# Designing a nanobody against DksA

The target is the RNA polymerase-binding protein DksA from Oceanidesulfovibrio.

Target sequence: MEIDTIRQKLDERFRFVREEEDRLRALRAELQEKLMEPAERGQQEQELSQINSEIENLENESVKLREALARADAGSYGMCSSCGRNIESTRLDAIPWTELCIDCAQAQETGA

Starting nanobody, numbered sequentially rather than by an antibody scheme: QVQLVESGGGLVQAGGSLRLSCGASGTVRIPNETGWYRQASGKQRELVASIKLGGSINYADSVKGRFTISRDNAKNTVYLQMNSLKPEDTAVYYCKATRAYGERLLEYWGQGTQVTVSS

Structure prediction before any mutation:
């Protein structure tokens, strides 16, 4: 995969992450401003907790995307950090920051 | 958690048109690939059309030129415009979306919407 194509894909994902963070922060602010009856506060707290978790996840994705760009600049993008094989192009399309091929990612999920 | 809701199915005469919608319920948008699959009675589920975050589109050969997939990012909705419908298009149509989470790729499926094309 050419470096310009890699950069374009990473930039597209970075833009999505930034836009979604902004949207979720606005939604959080709106929800926090609502006056809620005591019976509704449990649902509100669950919703806020879900939003906060997603914002944190998106912040982590931003870090991972920055690190992926550095690997692209260094010429090591798309190499599995565990086994050294090339990562499947379909996996890189879906998870642009991935450092693991499908097999190694599955091994990590199942208890490795 | 993402939940997908399909709408727009129904009964239509051959040659007619339908527009399917796939929206996410919940607080997060669907960031990755969204696609339409269909399953006719007694057959395996097959890809109909998909659209990626960057706008890249893929169609099954059987629907090229008749079906159009599109995305409305403001509404967080993916559409399937189905024109020139044939009886063989009769199936339950499912929306599928994928979402990356760390090193995991999560898949979400809707419950499906029936499309019936009568002759």
């Amino acid at each position: 995969m050419e470096i310009d194509t890699i950069r374009q894909k990473l930039d597209e994902r970075f833009r999505f992450v930034r836009e979604e963070e902004d949207r979720l922060r606005a939604l959080r602010a709106e929800l926090q401003e609502k006056l809620m009856e005591p019976a509704e506060r449990g649902q509100q707290e669950q919703e806020l907790s879900q939003i906060n978790s997603e914002i944190e996840n998106l912040e982590n994705e931003s870090v991972k995307l920055r690190e992926a760009l550095a690997r692209a600049d260094a010429g090591s993008y798309g190499m599995c950090s565990s086994c050294g094989r090339n990562i499947e192009s379909t996996r890189l399309d879906a998870i642009p920051w991935t450092e693991l091929c499908i097999d190694c990612a599955q091994a990590q999920e199942t208890g490795a | 958690q993402v939940q997908l809701v399909e709408s727009g199915g129904g009964l239509v005469q051959a040659g007619g048109s339908l527009r399917l919608s796939c929206g996410a319920s919940g607080t997060v948008r669907i960031p990755n690939e969204t696609g339409w699959y269909r399953q006719a009675s007694g057959k395996q589920r097959e890809l109909v059309a998909s659209i990626k975050l960057g706008g890249s589109i893929n169609y099954a050969d059987s629907v090229k030129g008749r079906f159009t997939i599109s995305r409305d990012n403001a509404k967080n909705t993916v559409y399937l415009q189905m024109n020139s419908l044939k009886p063989e298009d009769t199936a339950v149509y499912y929306c599928k979306a994928t979402r990356a989470y760390g090193e995991r790729l999560l898949e979400y499926w809707g419950q499906g919407t029936q499309v019936t094309v009568s002759s």

All structures and binding effects here are model predictions, and experiments might show otherwise.

## 1. Val28Thr + Ile30Val

In the binder's CDR1 loop, Val28 rests against target Glu54, while Ile30 has no lasting contact. What happens to predicted binding in the Val28Thr + Ile30Val mutant?

Result: It goes up, and this mutant becomes the parent sequence. Thr28 touches target Gln50 and hydrogen-bonds through its backbone to Arg23. Val30 meets target Phe16 and Glu20, bonding to the latter through its backbone. The loop seems to seat better, though neither swap can be credited alone.

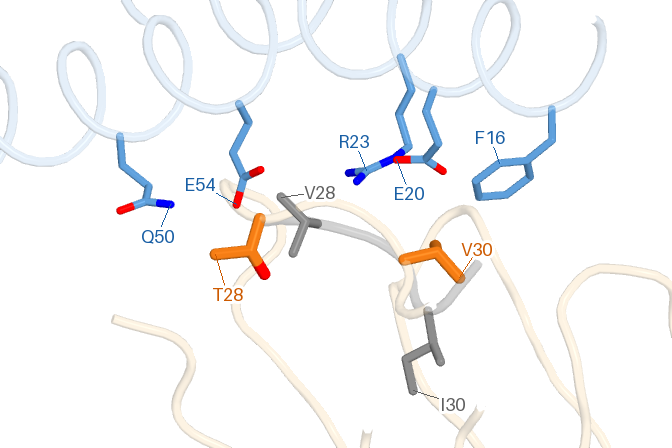
Val28Thr + Ile30Val near target Phe16, Glu20, Arg23, Gln50 and Glu54, with old side chains gray, new ones orange and target residues blue. The close-ups each come from a single predicted structure, whose polar contacts are dashed; only those that persist from model to model count as bonds in the text.

## 2. Leu53Gln + Arg104Glu

Leu53 in CDR2 lies against target Arg13 and Phe16, and Arg104 in CDR3 forms a salt bridge with target Glu109. If built, would Leu53Gln + Arg104Glu be expected to outbind the parent sequence?

Result: Probably not; it falls short. Gln53 keeps Phe16 and hydrogen-bonds to Arg13, but Glu104 puts a negative charge beside Glu109. That repulsion is a plausible cause.

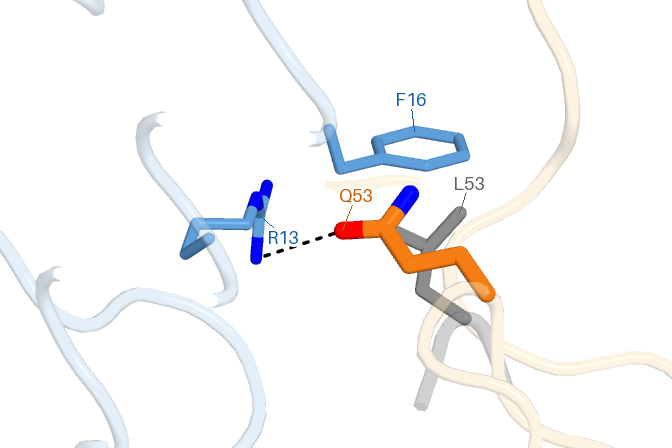
Leu53Gln with target Arg13 and Phe16.

## 3. Arg99Ser

Arg99 in CDR3 forms a salt bridge with target Glu54. After Arg99Ser, is the binder predicted to attach better?

Result: No, about as before, so the parent sequence stays. Ser99 makes no stable contact, but binder Arg29 takes over the salt bridge and Tyr101 hydrogen-bonds to Glu54, which may offset the loss.

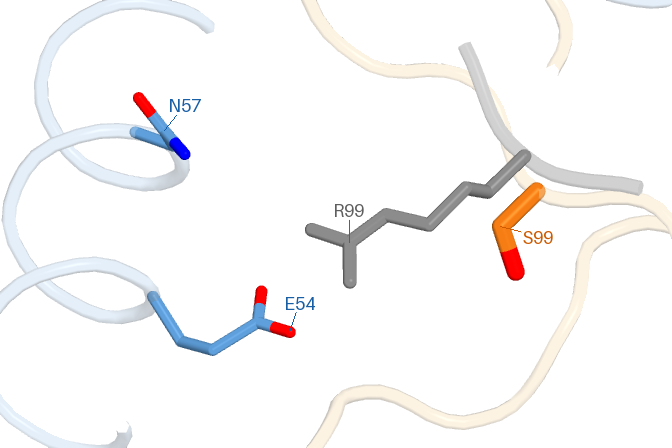
Arg99Ser with target Glu54 and Asn57.

## 4. Gly26Leu + Leu53Phe

The backbone of Gly26 in CDR1 hydrogen-bonds to target Arg23, and Leu53 touches target Arg13 and Phe16. Would Gly26Leu + Leu53Phe be a predicted gain or loss for binding?

Result: A loss. Phe53 keeps the same partners, but Leu26 loses its bond and binder Thr27 leaves target Glu47, Gln50 and Ile51. The loop may need glycine's small size or flexibility.

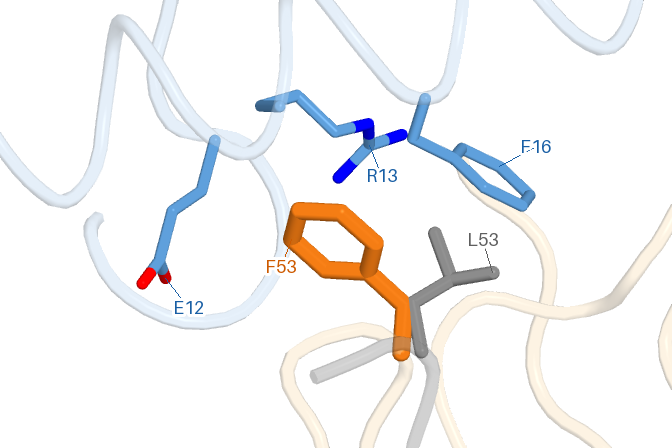
Leu53Phe with target Glu12, Arg13 and Phe16.

## 5. Thr28Tyr + Arg29Asp

Thr28 contacts target Arg23 and Gln50. Its neighbor Arg29 lies along target Glu54 and Leu58 and forms a salt bridge with Glu61. True or false: with Thr28Tyr + Arg29Asp, predicted binding falls below that of the parent sequence.

Result: True. Tyr28 reaches target Leu24, Leu27, Glu47, Gln50 and Ile51, but the backbone bond to Arg23 goes. Asp29 gives up the salt bridge and sits beside the like-charged Glu54. Reversing a charge against this acidic helix may outweigh the ring's added contact.

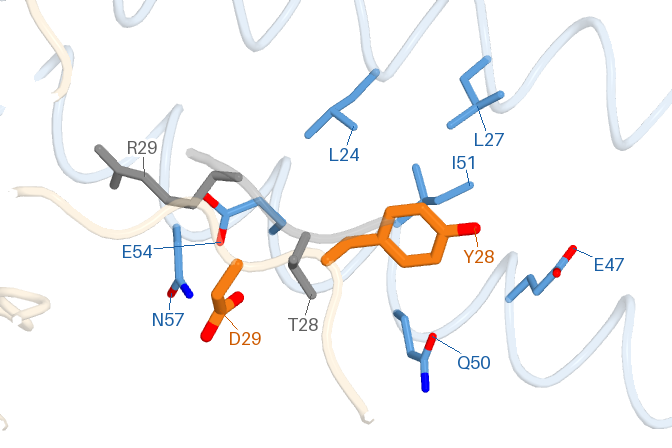
Thr28Tyr + Arg29Asp with target Leu24, Leu27, Glu47, Gln50, Ile51, Glu54 and Asn57.

## 6. Thr28His

Thr28 touches target Gln50 and bonds through its backbone to Arg23. Would Thr28His be expected to hurt how the binder sticks?

Result: No, it should help, and it becomes the parent sequence. His28 nestles among target Leu24, Leu27, Glu47 and Ile51, keeps the Arg23 bond, and hydrogen-bonds to Glu54 through both backbone and side chain. Binder Gly26 now bonds to target Gln50, and Thr27 to Glu54. A polar ring apparently suits this partly greasy, partly acidic site.

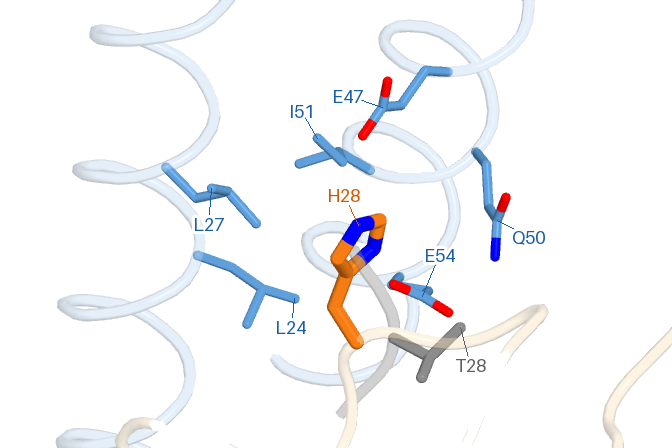
Thr28His with target Leu24, Leu27, Glu47, Gln50, Ile51 and Glu54.

## 7. Gly102Val

Gly102 in CDR3 makes a backbone hydrogen bond to target Trp97. What happens to predicted binding with Gly102Val?

Result: It likely stays put, and the swap is not kept. Val102 makes the same bond and adds no contact, suggesting that the backbone does the work here.

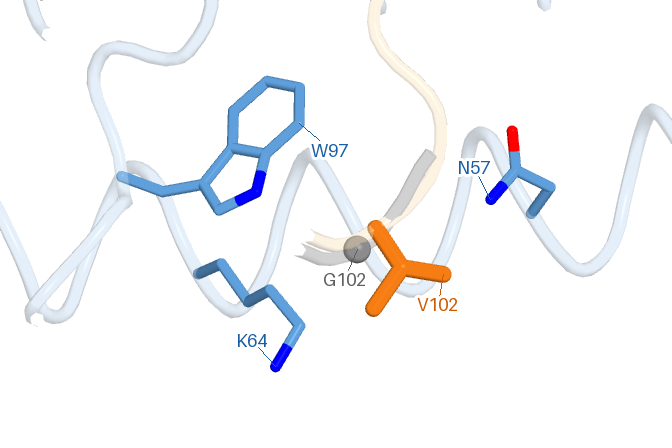
Gly102Val with target Asn57, Lys64 and Trp97.

## 8. Leu53Phe + Tyr101Leu

Leu53 touches target Arg13 and Phe16, while Tyr101 in CDR3 leans on target Asn57. Would Leu53Phe + Tyr101Leu be expected to beat the parent sequence?

Result: Probably not; they come out even, and the parent sequence stands. Phe53 adds target Glu12, Leu101 only grazes Asn57, and binder Arg29 loses its hydrogen bond to Asn57. The effects may cancel, or each may be small.

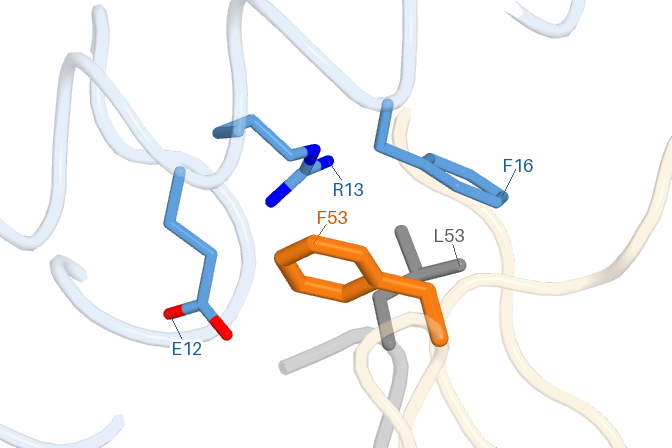
Leu53Phe with target Glu12, Arg13 and Phe16.

## 9. Arg104Ser + Leu105Phe

Arg104 pairs with target Glu109, and Leu105, also in CDR3, lies against target Ala94 and Ile95. After Arg104Ser + Leu105Phe, does the modelled binder attach better?

Result: No, it attaches far less well. Ser104 trades the salt bridge for a hydrogen bond, and Phe105 keeps Ala94 but loses Ile95. Weaker charge pairing and a poorly fitting ring could both contribute.

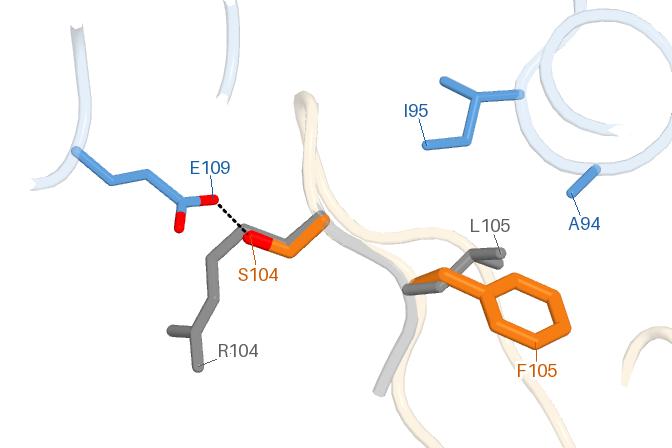
Arg104Ser + Leu105Phe with target Ala94, Ile95 and Glu109.

## 10. Leu53Asp + Ala100Leu

Leu53 sits against target Arg13 and Phe16, and Ala100 in CDR3 touches target Trp97. Would Leu53Asp + Ala100Leu be a gain or a loss for predicted binding?

Result: A gain, and this becomes the parent sequence. Asp53 forms a salt bridge with Arg13 and keeps Phe16, despite nearing target Glu61. Leu100 covers target Ala94, Ile95 and Trp97, and its backbone bonds to Asn57. Binder Asn32 gains bonds to Arg13 and Glu61. Charge pairing and fuller hydrophobic contact may both help, but their shares are unknown.

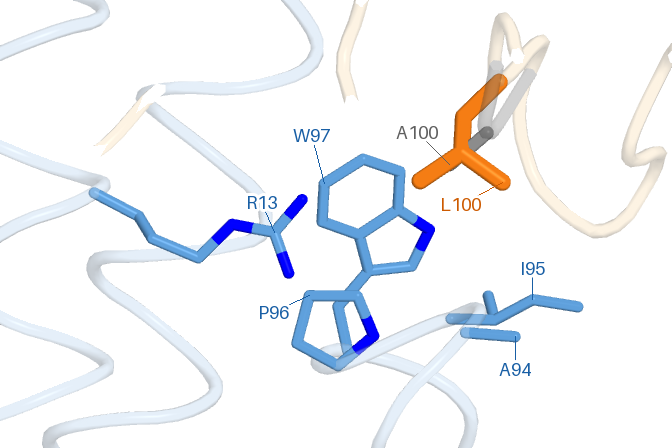
Ala100Leu with target Arg13, Ala94, Ile95, Pro96 and Trp97.

## 11. Val30Arg + Gly54Asn

Val30 contacts target Phe16 and Glu20, while Gly54 in CDR2 just brushes target Glu12, Arg13 and Phe16. True or false: Val30Arg + Gly54Asn is predicted to bind less well than the parent sequence.

Result: True, by a wide margin. Arg30 gains a salt bridge with Glu20 but leaves Phe16 and approaches the positive target Arg23. Asn54 only skims Glu12. Binder His28 also loses contacts, so a long, charged residue at 30 may unsettle CDR1.

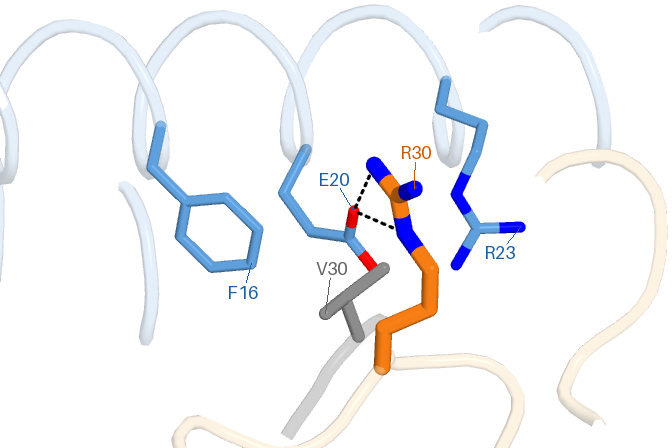
Val30Arg with target Phe16, Glu20 and Arg23.

## 12. Thr27Lys + Arg29Thr

Thr27 hydrogen-bonds to target Glu54, and Arg29 engages target Asn57, Leu58 and Glu61. Would Thr27Lys + Arg29Thr hurt modelled binding?

Result: Yes, it is predicted to hurt badly. Lys27 finds no steady partner, and Thr29 hardly reaches Glu54. Both positions lose their hold on the acidic helix, and the positive charge at 27 evidently cannot replace the one at 29.

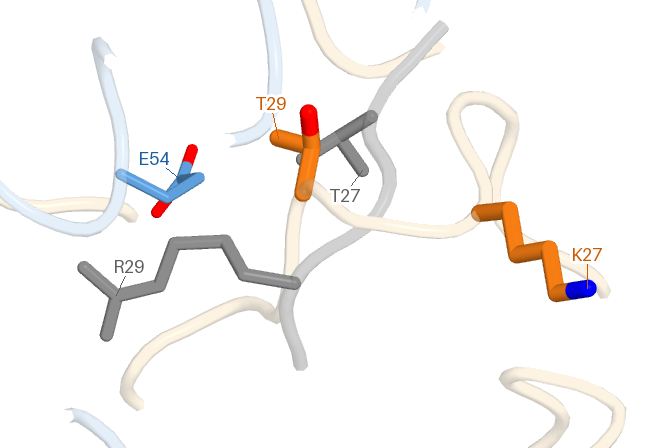
Thr27Lys + Arg29Thr near target Glu54, with the old binder laid onto the new pose.

## 13. Gly26Pro

Gly26 makes a backbone hydrogen bond to target Gln50. What happens to predicted binding with Gly26Pro?

Result: It drops sharply. No reliable bound arrangement emerges, so there are no new contacts to interpret. Proline restricts the backbone and lacks an amide hydrogen, and either property could disrupt the start of CDR1.

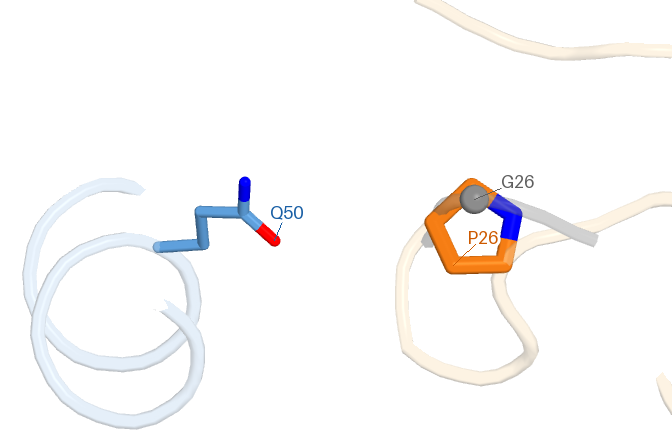
Gly26Pro with target Gln50.

## 14. Gly54Ser + Arg99Pro

Gly54 lightly touches target Glu12, Arg13 and Phe16, and Arg99 now hydrogen-bonds to target Asn57. Would Gly54Ser + Arg99Pro be expected to outbind the parent sequence?

Result: Probably not; it falls far short. Neither new residue holds a contact. Serine was tolerated at 99 earlier, so losing arginine seems an incomplete explanation. Proline may distort CDR3, or position 54 may need glycine.

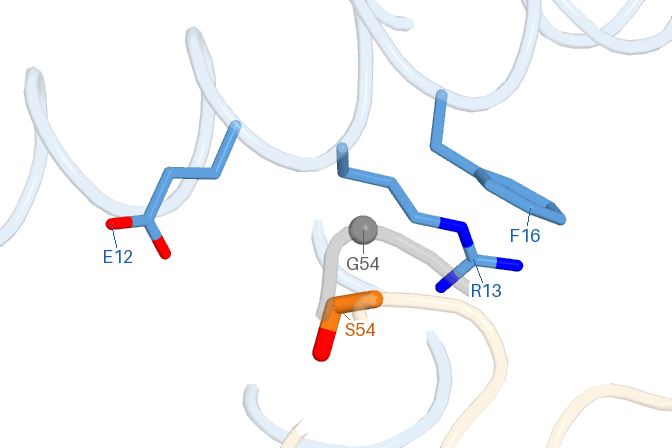
Gly54Ser with target Glu12, Arg13 and Phe16.

## 15. His28Ser + Asp53Leu

His28 fills the site lined by target Leu24, Leu27, Glu47, Gln50 and Ile51, and Asp53 pairs with target Arg13. After His28Ser + Asp53Leu, is the binder predicted to attach better?

Result: No, much less well. Ser28 retains only the backbone bonds to target Arg23 and Glu54, while Leu53 leaves Arg13 and Phe16 for target Val17. The vacated site and the missing salt bridge probably both matter.

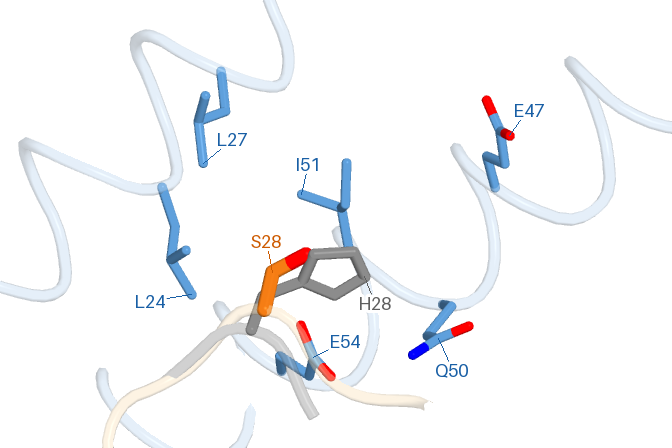
His28Ser with target Leu24, Leu27, Glu47, Gln50, Ile51 and Glu54.

## 16. Val30Arg + Leu100Val

Val30 meets target Phe16 and Glu20, and Leu100 contacts target Asn57, Ala94, Ile95 and Trp97. Would Val30Arg + Leu100Val be a predicted gain or loss?

Result: A large loss. Arg30 keeps Phe16 this time and pairs with Glu20, but again sits near target Arg23 while binder His28 loses contacts. The shorter Val100 gives up Ala94 and the Asn57 bond. Either swap could be responsible.

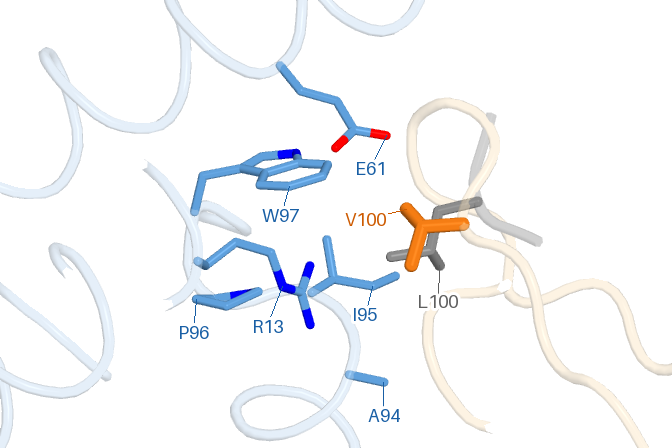
Leu100Val with target Arg13, Glu61, Ala94, Ile95, Pro96 and Trp97.

## 17. Arg29Ile + Leu100Gln

Arg29 holds target Asn57, Leu58 and Glu61, while Leu100 covers target Ala94, Ile95 and Trp97. True or false: with Arg29Ile + Leu100Gln, predicted binding no longer matches the parent sequence's.

Result: True; it is far weaker. Ile29 only grazes target Glu54, and Gln100 keeps Ile95 and Trp97 but loses Ala94. Removing the salt bridge is a likely cost, as may be placing a polar amide on a hydrophobic patch.

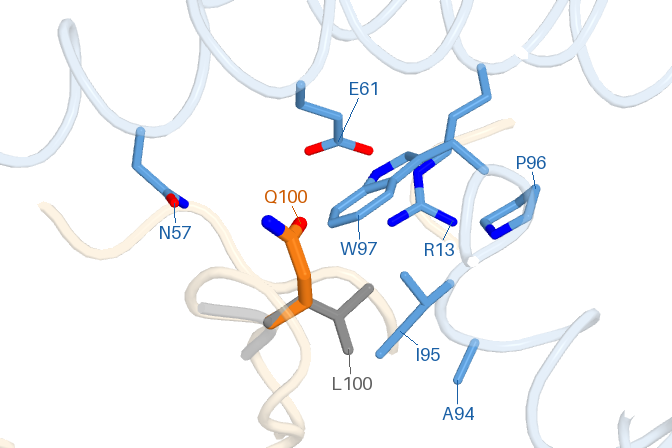
Leu100Gln with target Arg13, Asn57, Glu61, Ala94, Ile95, Pro96 and Trp97.

## 18. Asp53Ser + Leu105Phe

Asp53 pairs with target Arg13 and touches Phe16, and Leu105 rests on target Ala94. Would Asp53Ser + Leu105Phe be expected to hurt binding?

Result: Yes, considerably. Ser53 keeps only Phe16, and binder Asn32 loses its bonds to target Arg13 and Glu61. Phe105 reaches both Ala94 and Ile95 here, so the contacts point more toward the lost bonds around Arg13, though phenylalanine is not cleared.

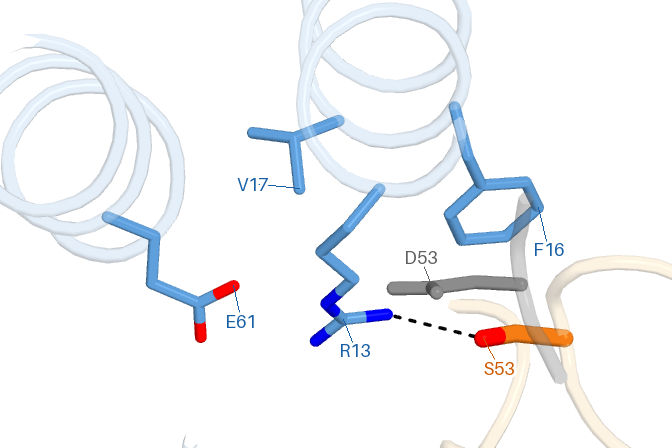
Asp53Ser with target Arg13, Phe16, Val17 and Glu61.

## 19. Thr27His + Glu103Leu

Thr27 hydrogen-bonds to target Glu54. Glu103 in CDR3 forms a salt bridge with target Arg91 and a hydrogen bond with Thr98. What happens to predicted binding with Thr27His + Glu103Leu?

Result: It goes down steeply. His27 switches to target Gln50, and binder Gly26 loses its bond there. Leu103 makes only glancing contacts, probably because a hydrocarbon cannot satisfy glutamate's polar partners. Both swaps may contribute.

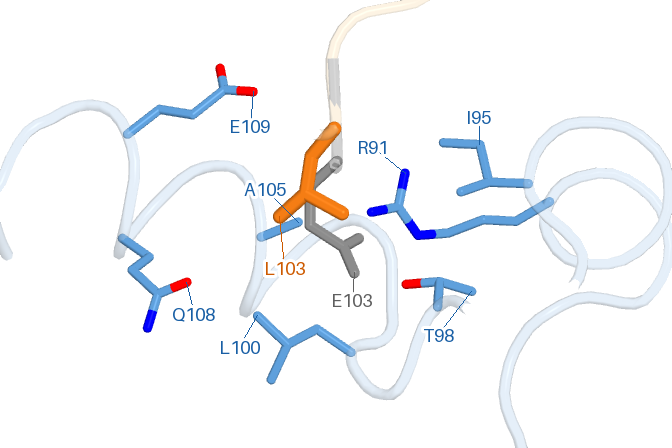
Glu103Leu with target Arg91, Ile95, Thr98, Leu100, Ala105, Gln108 and Glu109.

## What this target wants from a binder

The best design is mutant 10, which carries Val28His + Ile30Val + Leu53Asp + Ala100Leu relative to the start. It is predicted to bind far better than the starting nanobody, with a confidently modelled interface.

Final sequence: QVQLVESGGGLVQAGGSLRLSCGASGTHRVPNETGWYRQASGKQRELVASIKDGGSINYADSVKGRFTISRDNAKNTVYLQMNSLKPEDTAVYYCKATRLYGERLLEYWGQGTQVTVSS

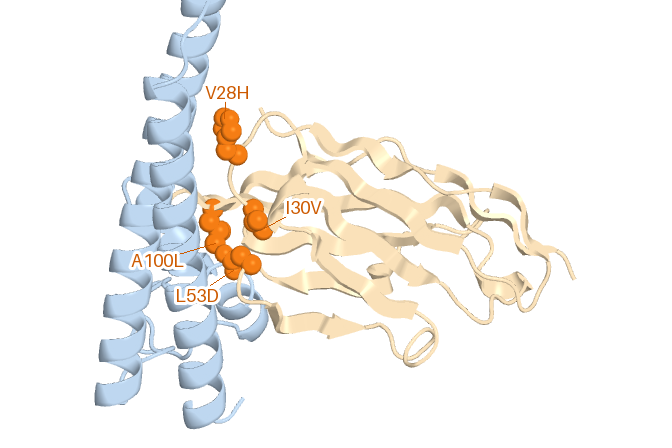
The whole final complex, with the target pale blue, the binder pale orange and side chains that differ from the start as orange spheres.

In CDR1, the predictions favor histidine at 28, whose ring lies among target Leu24, Leu27 and Ile51 while bonding to Glu47 and Glu54. This is the only gain traced to a single swap. They also favor flexible Gly26, Thr27 bonded to target Glu54, a long positive side chain at 29 for target Glu61, and compact, hydrophobic Val30 against target Phe16.

In CDR2 and CDR3, they favor acidic side chains at 53 and 103, facing target Arg13 and Arg91, and leucine at 100 over target Ala94, Ile95 and Trp97. Binder Arg99 and Gly102 look more forgiving, having tolerated serine and valine respectively.

The predictions argue against proline at 26. With less certainty, because these swaps came in pairs, they also disfavor replacing Gly54, Arg29 or Arg104, shrinking or polarizing Leu100, and introducing arginine at 30, proline at 99 or phenylalanine at 105.